User: How can a small protein hold a site that mixes exposed strand backbone, greasy and aromatic side chains, and acidic groups? The target is the UPF0738 protein A6K24_07015 from Metabacillus, possibly just one domain, and the binder is a 69-residue minibinder.

Target: MNKRVELTKAMIDNNSLILHPESNSIEMQGLQAKGQMLVDSDQLAFIYILETADEFVYAGLPHTIWTELREAKDKGLKVILQIKEQNLELVELFDELDYLLENIKGNANYGEEMEKKVVELFSLT

Starting binder: MKPVLILMGAEKAKKIAEENGKPIDYILIVPMPDGNYYLLVFRDGEEVEVYEFEEFDDAIEKMLEVARQ

Predicted starting complex, target first:
């Protein structure tokens, strides 16, 4: 069974972007950041891959948090997944994101709606 | 060149194939109506490999394996 969790809450705190899952049902124990992202064209989201010893966990970065994500990227902040009071740094997230943003603009392979949303919310010109 | 990794529904994937997207390297996972997943590998915009999986995690594992090549 694949497990997807949406990171719908984003706030900048000191020098970090803090992300929280939509619900408190996911546990931090055994969770590791894999440093790899992909595009979810249908959900207008990026997916950051997390893993446990036994399975992948897919952290959704929906377009509803992209304004905060852009600000954090422009400031070079760390990105922290926070569950209760436990923190996990999402390593390589902005490197992966920069690569994706460079490739999405003007590229129909991602889907037209995804392209338009990325250009709009990341202010790509 | 590092391929772009994309999850996309079958109807949208078909429309893009008919409209000829950019000639880039990318890897596409397509959830199918039967619950399986196709993994399509494109090099320079041309489909060069196709895999089918019953589990999403297996498709992702293969995608990451191919991406490292």
């Amino acid at each position: 069974m694949n497990k997807r969790v949406e990171l719908t809450k984003a706030m900048i705190d000191n020098n970090s972007l803090i992300l929280h899952p939509e619900s408190n049902s996911i546990e931090m124990q055994g969770l590791q950041a894999k440093g790899q992202m992909l595009v979810d064209s249908d959900q207008l989201a990026f997916i950051y891959i997390l893993e446990t010893a036994d399975e992948f966990v897919y952290a959704g970065l929906p377009h509803t948090i992209w304004t905060e994500l852009r600000e954090a990227k422009d400031k070079g902040l760390k990105v922290i997944l926070q569950i209760k009071e436990q923190n996990l740094e999402l390593v390589e997230l902005f490197d992966e994101l920069d690569y994706l943003l460079e490739n999405i603009k003007g590229n129909a392979n991602y889907g037209e709606e995804m392209e338009k949303k990325v250009v709009e919310l990341f202010s790509l010109t | 060149m590092k391929p772009v990794l994309i999850l996309m529904g079958a109807e949208k994937a078909k429309k893009i194939a008919e409209e000829n997207g950019k000639p880039i390297d990318y890897i596409l996972i397509v959830p199918m109506p039967d619950g399986n997943y196709y993994l399509l590998v494109f090099r320079d915009g041309e489909e060069v490999e196709v895999y089918e999986f019953e589990e999403f995690d297996d498709a992702i594992e293969k995608m990451l394996e191919v991406a490292r090549q």

Advisor: Each feature needs its own partner: hydrogen bonds for backbone, close packing for nonpolar surface, and complementary charge for acids. The structures here are computed, as is every change in binding, and no measurement confirms them.

Initially, the binder's first strand pairs with target V39 and S41. Its first helix and nearby loops meet target D42 and N109, while its second helix covers target F56 and Y58. Each trial alters the template, the best design so far, and only improvements carry forward.

User: Do M to L at position 8 and D to E at position 57 make the binder less effective?

Advisor: Yes, far less, by prediction. The binder's first-strand M8 rests against target S41 and Y110, and its second-helix D57 hydrogen-bonds to target Y58. The variant has no reliable pose, so contacts cannot explain the loss.

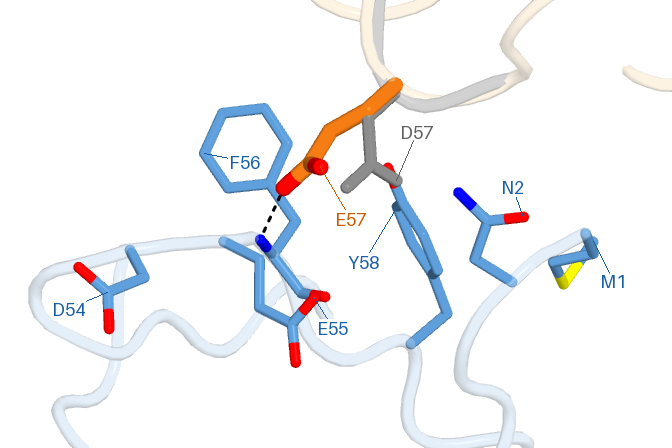
D to E at position 57 near target E55, F56 and Y58, with the old side chain gray, the new orange and the target blue. Here and below, any dashes link polar atoms that lie close in one sampled model; a bond that most other predictions lack is treated as absent in the text.

User: With K to R at position 12 and F to Y at position 56, is it a better binder than the template?

Advisor: No, it is predicted to be much poorer. In the first helix, R12 keeps the salt bridge to target D42 but loses a hydrogen bond to S41. In the second, Y56 still meets target N2 and Y58. Binder M8 also leaves target Y110. Neither substitution can be singled out.

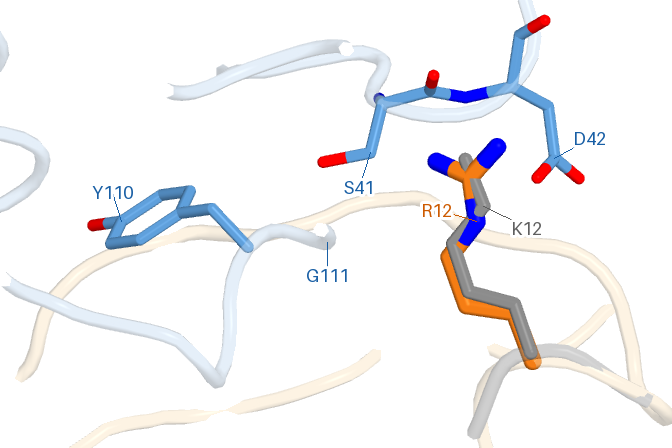
K to R at position 12 beside target S41 and D42.

User: Do K to D at position 2 and Y to I at position 37 strengthen the hold?

Advisor: No, modelled binding weakens sharply. The binder's loop residue K2 loses its salt bridge to target E96 and its contacts with Y99, and the pose shifts. An acid plausibly suits that acidic neighbor badly, though third-strand position 37, without steady target contact either way, could matter through folding.

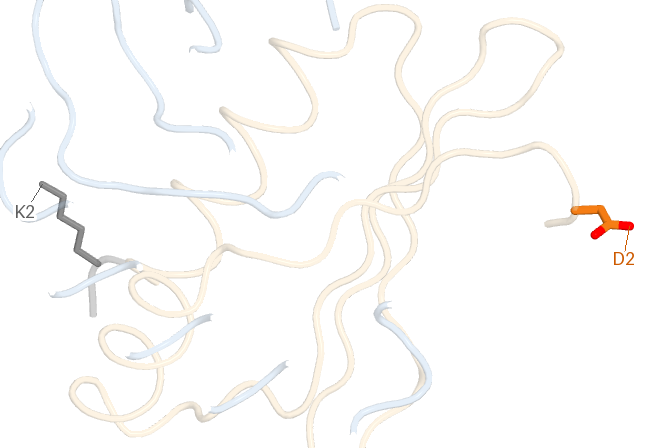
K to D at position 2, with the old binder laid onto the new pose and no target residue close enough to draw.

User: Do L to N at position 7 and K to S at position 22 reduce effectiveness?

Advisor: Yes, greatly, in the prediction. Binder position 7 loses its backbone pairing with target V39 and S41, and loop position 22 now only grazes target N107 and N109. Asparagine favors strands less than leucine does, which may contribute.

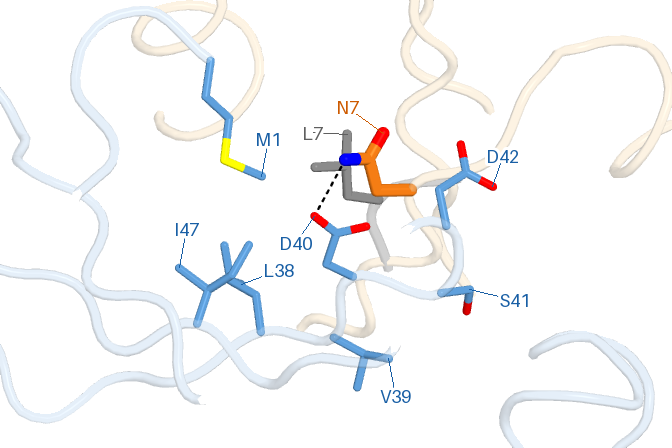
L to N at position 7 near target V39, D40 and S41.

User: Do L to I at position 7 and D to I at position 57 give a better binder?

Advisor: No, a far poorer one is predicted. Binder I7 keeps the strand pairing but loses contact with target D40. Binder I57 escapes the like charge of target E55, but gives up N2 and the hydrogen bond to Y58. Either substitution could be responsible.

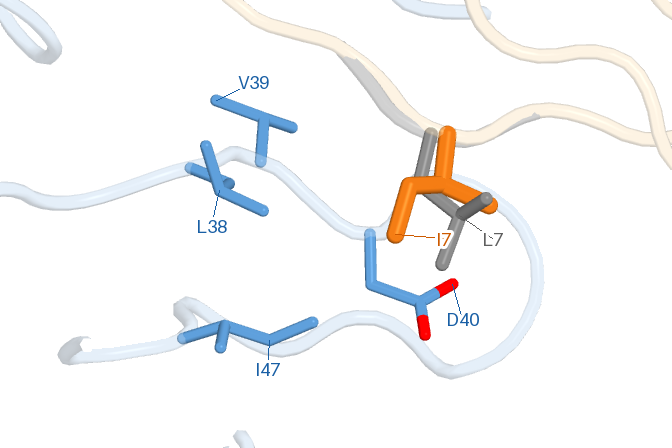
L to I at position 7 near target L38, V39 and D40.

User: Does V to Q at position 4 strengthen binding?

Advisor: Yes, computed binding improves, and this becomes the template. The binder's first-strand V4 touches target N103 and Y110. Glutamine keeps both, reaches Y99 and hydrogen-bonds to Y110. Its longer, polar side chain seems to suit these tyrosines, which offer both rings and hydroxyls.

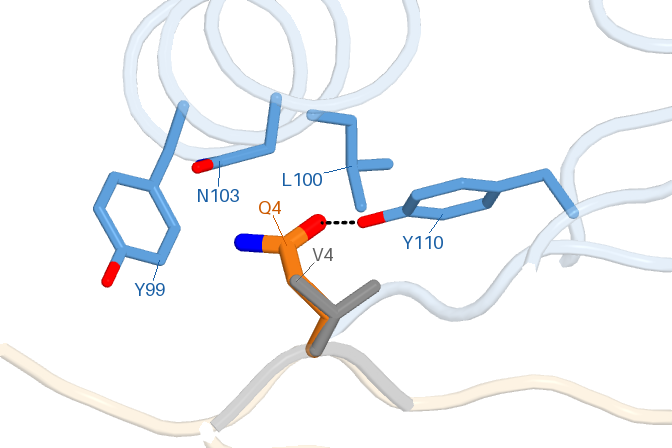
V to Q at position 4 among target Y99, N103 and Y110.

User: Do L to Q at position 5 and Y to P at position 26 make it less effective?

Advisor: Yes, the predicted loss is large. Binder Q5 keeps backbone pairing with target V39 but loses leucine's packing against Q36 and L38. P26 still touches target N109, yet proline lacks a backbone NH and may disturb the binder's second strand.

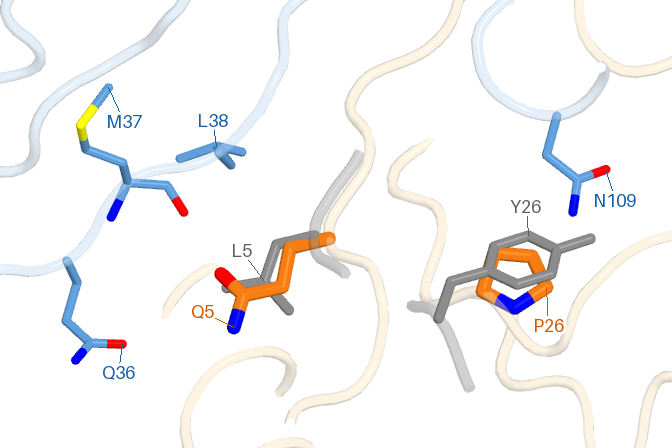
L to Q at position 5 and Y to P at position 26, with target Q36, L38 and N109.

User: Is the version with L to M at position 7 and I to V at position 16 better?

Advisor: Yes, it is predicted to bind better and becomes the template. Binder M7 keeps the pairing and the contact with target D40, while first-helix V16 still meets target N109. Binder I6 gains contact with target V39, hinting at a snugger strand that neither substitution alone can claim.

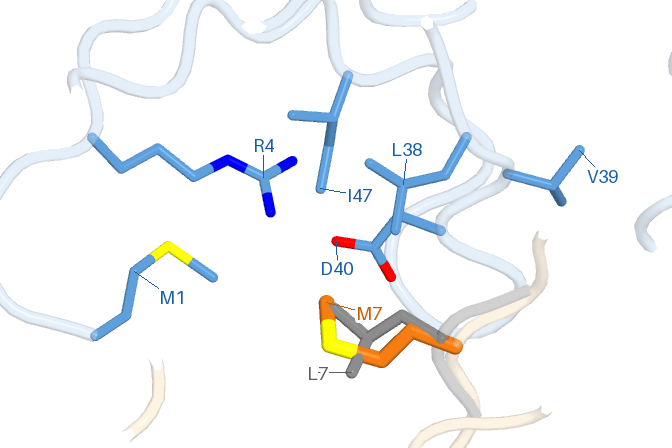
L to M at position 7 near target V39, D40 and I47.

User: Do K to R at position 2, L to F at position 5 and I to M at position 24 tighten the hold?

Advisor: Yes, modelled binding strengthens, and all three enter the template. Binder R2 preserves the salt bridge to target E96, and F5 still covers target L38. In a binder loop, M24 settles against target N109 and Y110, which isoleucine only brushes. Methionine's reach may help, but its share is not isolated.

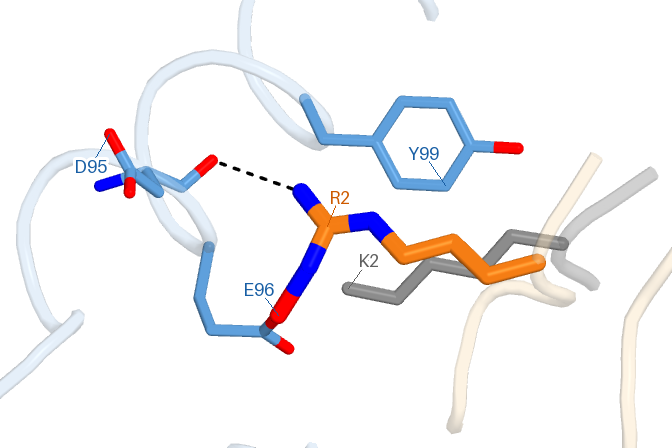
K to R at position 2 beside target E96 and Y99.

User: Do G to K at position 9, K to G at position 12 and D to Y at position 57 reduce effectiveness?

Advisor: Yes, severely, by prediction. Binder loop position 9 keeps its backbone bond to target D42, but the new lysine does not replace the salt bridge lost at position 12, whose bonds to target S41 also vanish. Binder Y57 drops the hydrogen bond to target Y58. These polar losses plausibly add up.

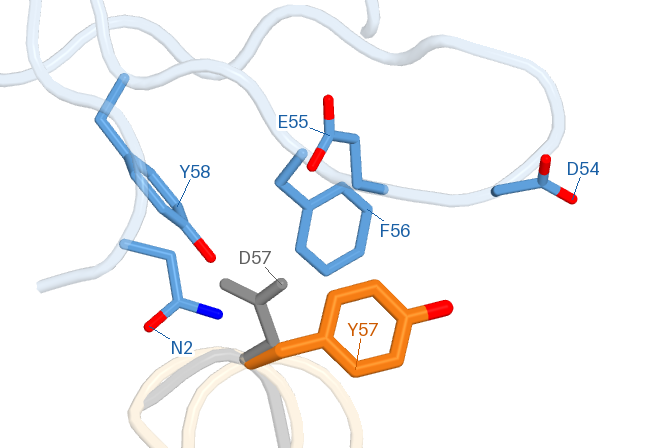
D to Y at position 57 near target E55, F56 and Y58.

User: Do M to L at position 7 and K to P at position 22 make a better binder?

Advisor: No, the two are predicted to be on par, so the template stays. Binder L7 makes the same contacts as methionine. P22 loses hydrogen bonds to target K105 and N107 but still touches N107 and bonds to N109, perhaps enough to seat this loop.

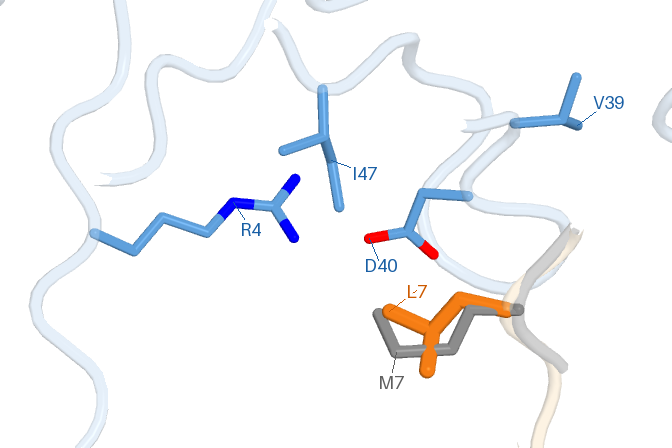
M to L at position 7 near target V39 and D40.

User: Does K to R at position 12, alone, strengthen binding?

Advisor: No, computed binding stays roughly level. Arginine loses the hydrogen bonds to target S41 but keeps the D42 salt bridge, suggesting that charge matters more. That casts suspicion on the tyrosine at binder position 56 in the second trial, although the template differs.

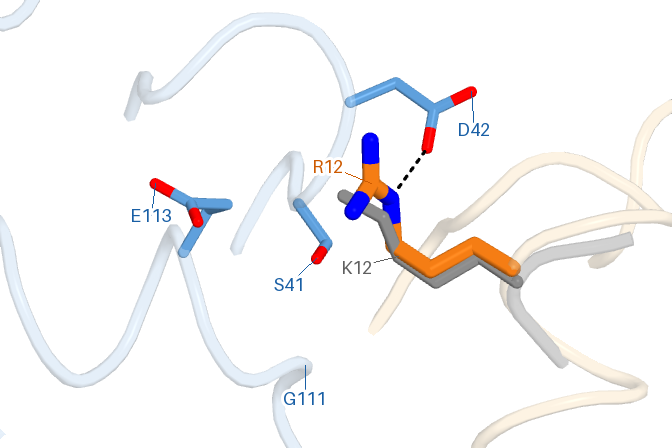
K to R at position 12 near target S41, D42 and E113.

User: Do D to E at position 57 and E to I at position 61 make it less effective?

Advisor: No, about equally effective, by prediction. Both second-helix residues still touch target F56, while the hydrogen bond to Y58 disappears. That bond seems dispensable here, and the first trial's loss may owe more to the leucine at binder position 8.

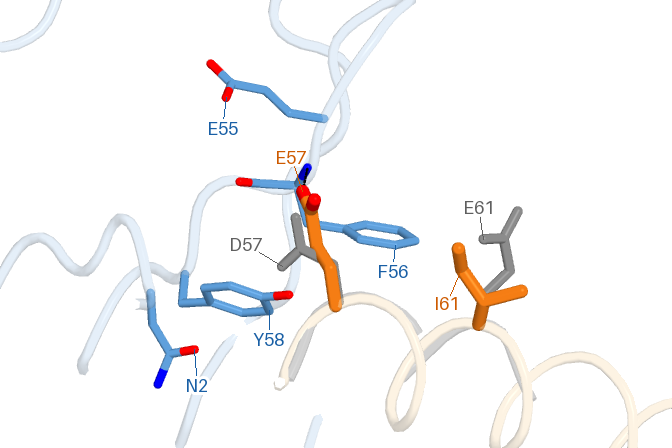
D to E at position 57 and E to I at position 61 near target F56 and Y58.

User: Is it better with G to S at position 9, Y to V at position 26 and F to K at position 56?

Advisor: No, it is predicted to be far poorer. Binder S9 and V26 keep their contacts with target D42 and N109. Binder K56 still meets target Y58 but leaves N2, and binder K22 and M24 lose contacts too. Replacing a ring with a charge may be costly, but this is not isolated.

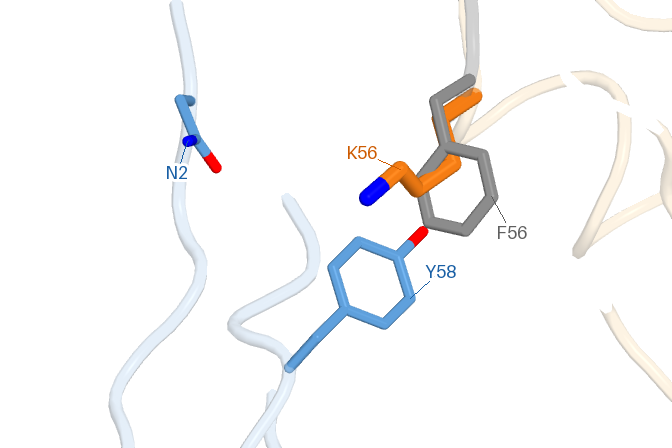
F to K at position 56 beside target N2 and Y58.

User: Do K to Y at position 12 and Y to Q at position 26 strengthen the hold?

Advisor: No, predicted binding falls steeply. Binder Y12 lies against target S41 and G111 but cannot form a salt bridge with D42. Binder Q26 scarcely reaches target N109, and K22 lets go of target K105 and N107. The missing charge is one likely cause.

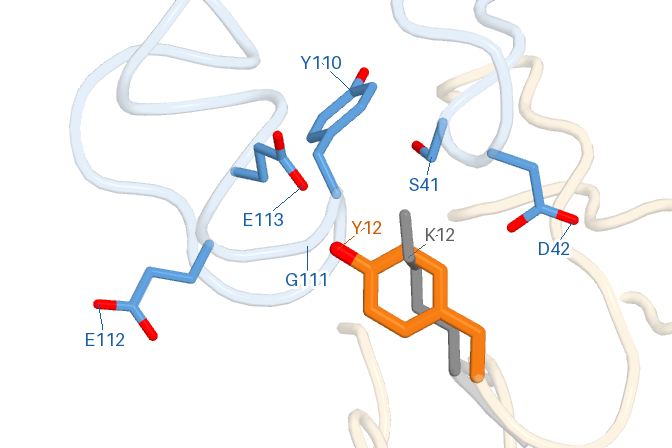
K to Y at position 12 near target S41, D42 and G111.

User: Do Q to T at position 4 and M to L at position 24 reduce effectiveness?

Advisor: No, it is modelled as about equal. Binder T4 keeps the hydrogen bond to target Y110 and adds packing against L100 and N103, while L24 withdraws from target N109 and Y110. A gain may offset a loss, or both may be minor.

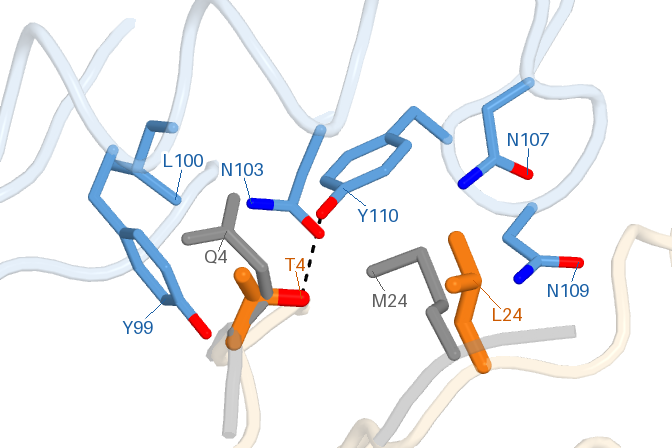
Q to T at position 4 and M to L at position 24 among target Y99, N103, N109 and Y110.

User: Do M to F at position 1, R to N at position 2 and M to V at position 24 give a better binder?

Advisor: No, a poorer one is predicted. At the binder's tip, F1 loses methionine's contact with target Y99, and position 2 keeps Y99 but loses the E96 salt bridge. Binder V24 only skims target N107 and N109. Any of these losses could contribute.

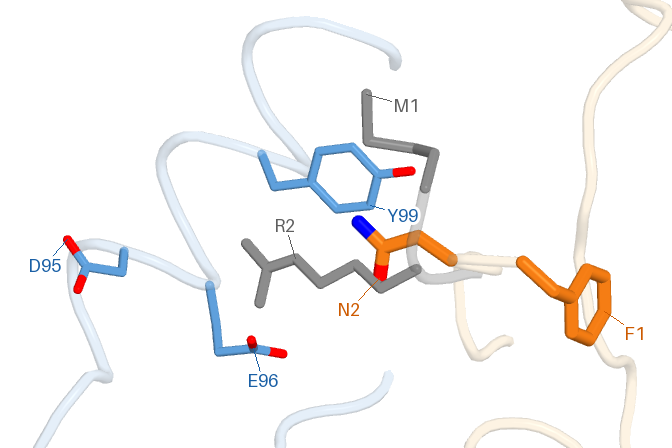
R to N at position 2 and M to F at position 1 near target E96 and Y99.

User: Does E to Y at position 19 strengthen binding?

Advisor: No, predicted binding is about unchanged. This binder loop glutamate hardly reaches target A108, and tyrosine finds no lasting partner, so the position appears peripheral.

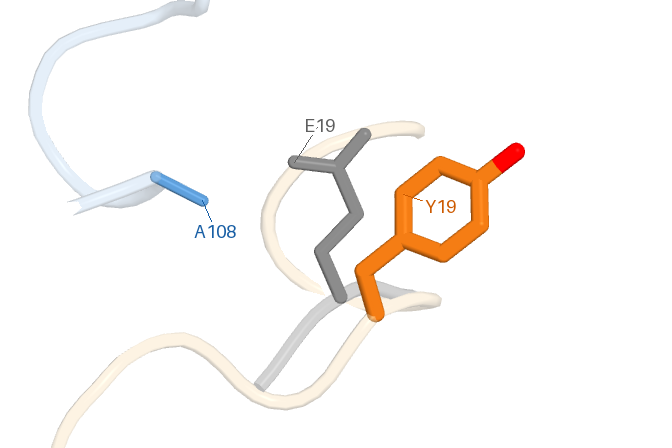
E to Y at position 19 near target A108.

User: Does F to Y at position 5 make it less effective?

Advisor: No, it is computed to be about as effective, and the template stays. Tyrosine keeps the contacts with target L38 and V39 and adds packing and a hydrogen bond to Q36. That bond may merely repay the cost of shedding water.

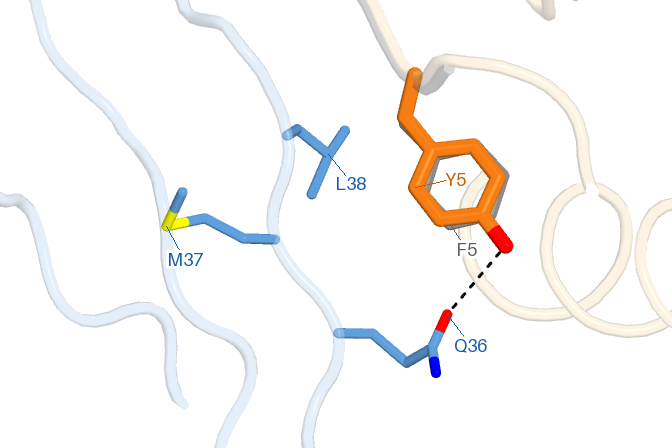
F to Y at position 5 beside target Q36 and L38.

User: Which design is best overall, and what does this target want?

Advisor: The ninth trial's design, predicted to bind far better than the start, with a confidently modelled interface. It carries R2, Q4, F5, M7, V16 and M24.

Best binder: MRPQFIMMGAEKAKKVAEENGKPMDYILIVPMPDGNYYLLVFRDGEEVEVYEFEEFDDAIEKMLEVARQ

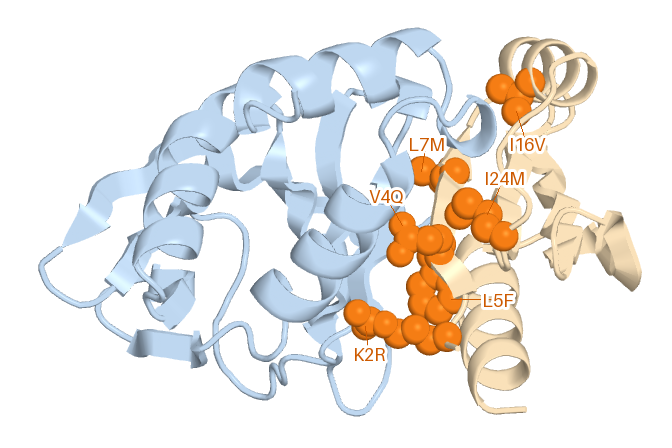
The whole final complex, target pale blue and binder pale orange, with side chains that differ from the start as orange spheres.

The predictions favor a binder strand paired with target V39 and S41, with a large hydrophobic or aromatic residue at position 5 over target L38, and methionine or leucine at 7. They favor glutamine or threonine at binder position 4, bonding to target Y110, and lysine or arginine at 2 and 12, facing target E96 and D42. Binder I60 and L64 supply nonpolar packing around target F56.

With less certainty, since these positions change only alongside others, they favor keeping binder M8, G9, M24, Y26 and F56. They argue against removing either positive charge, putting glutamine at 5 or asparagine at 7, or placing proline in the second strand. An extra hydrogen bond alone does not assure better predicted binding.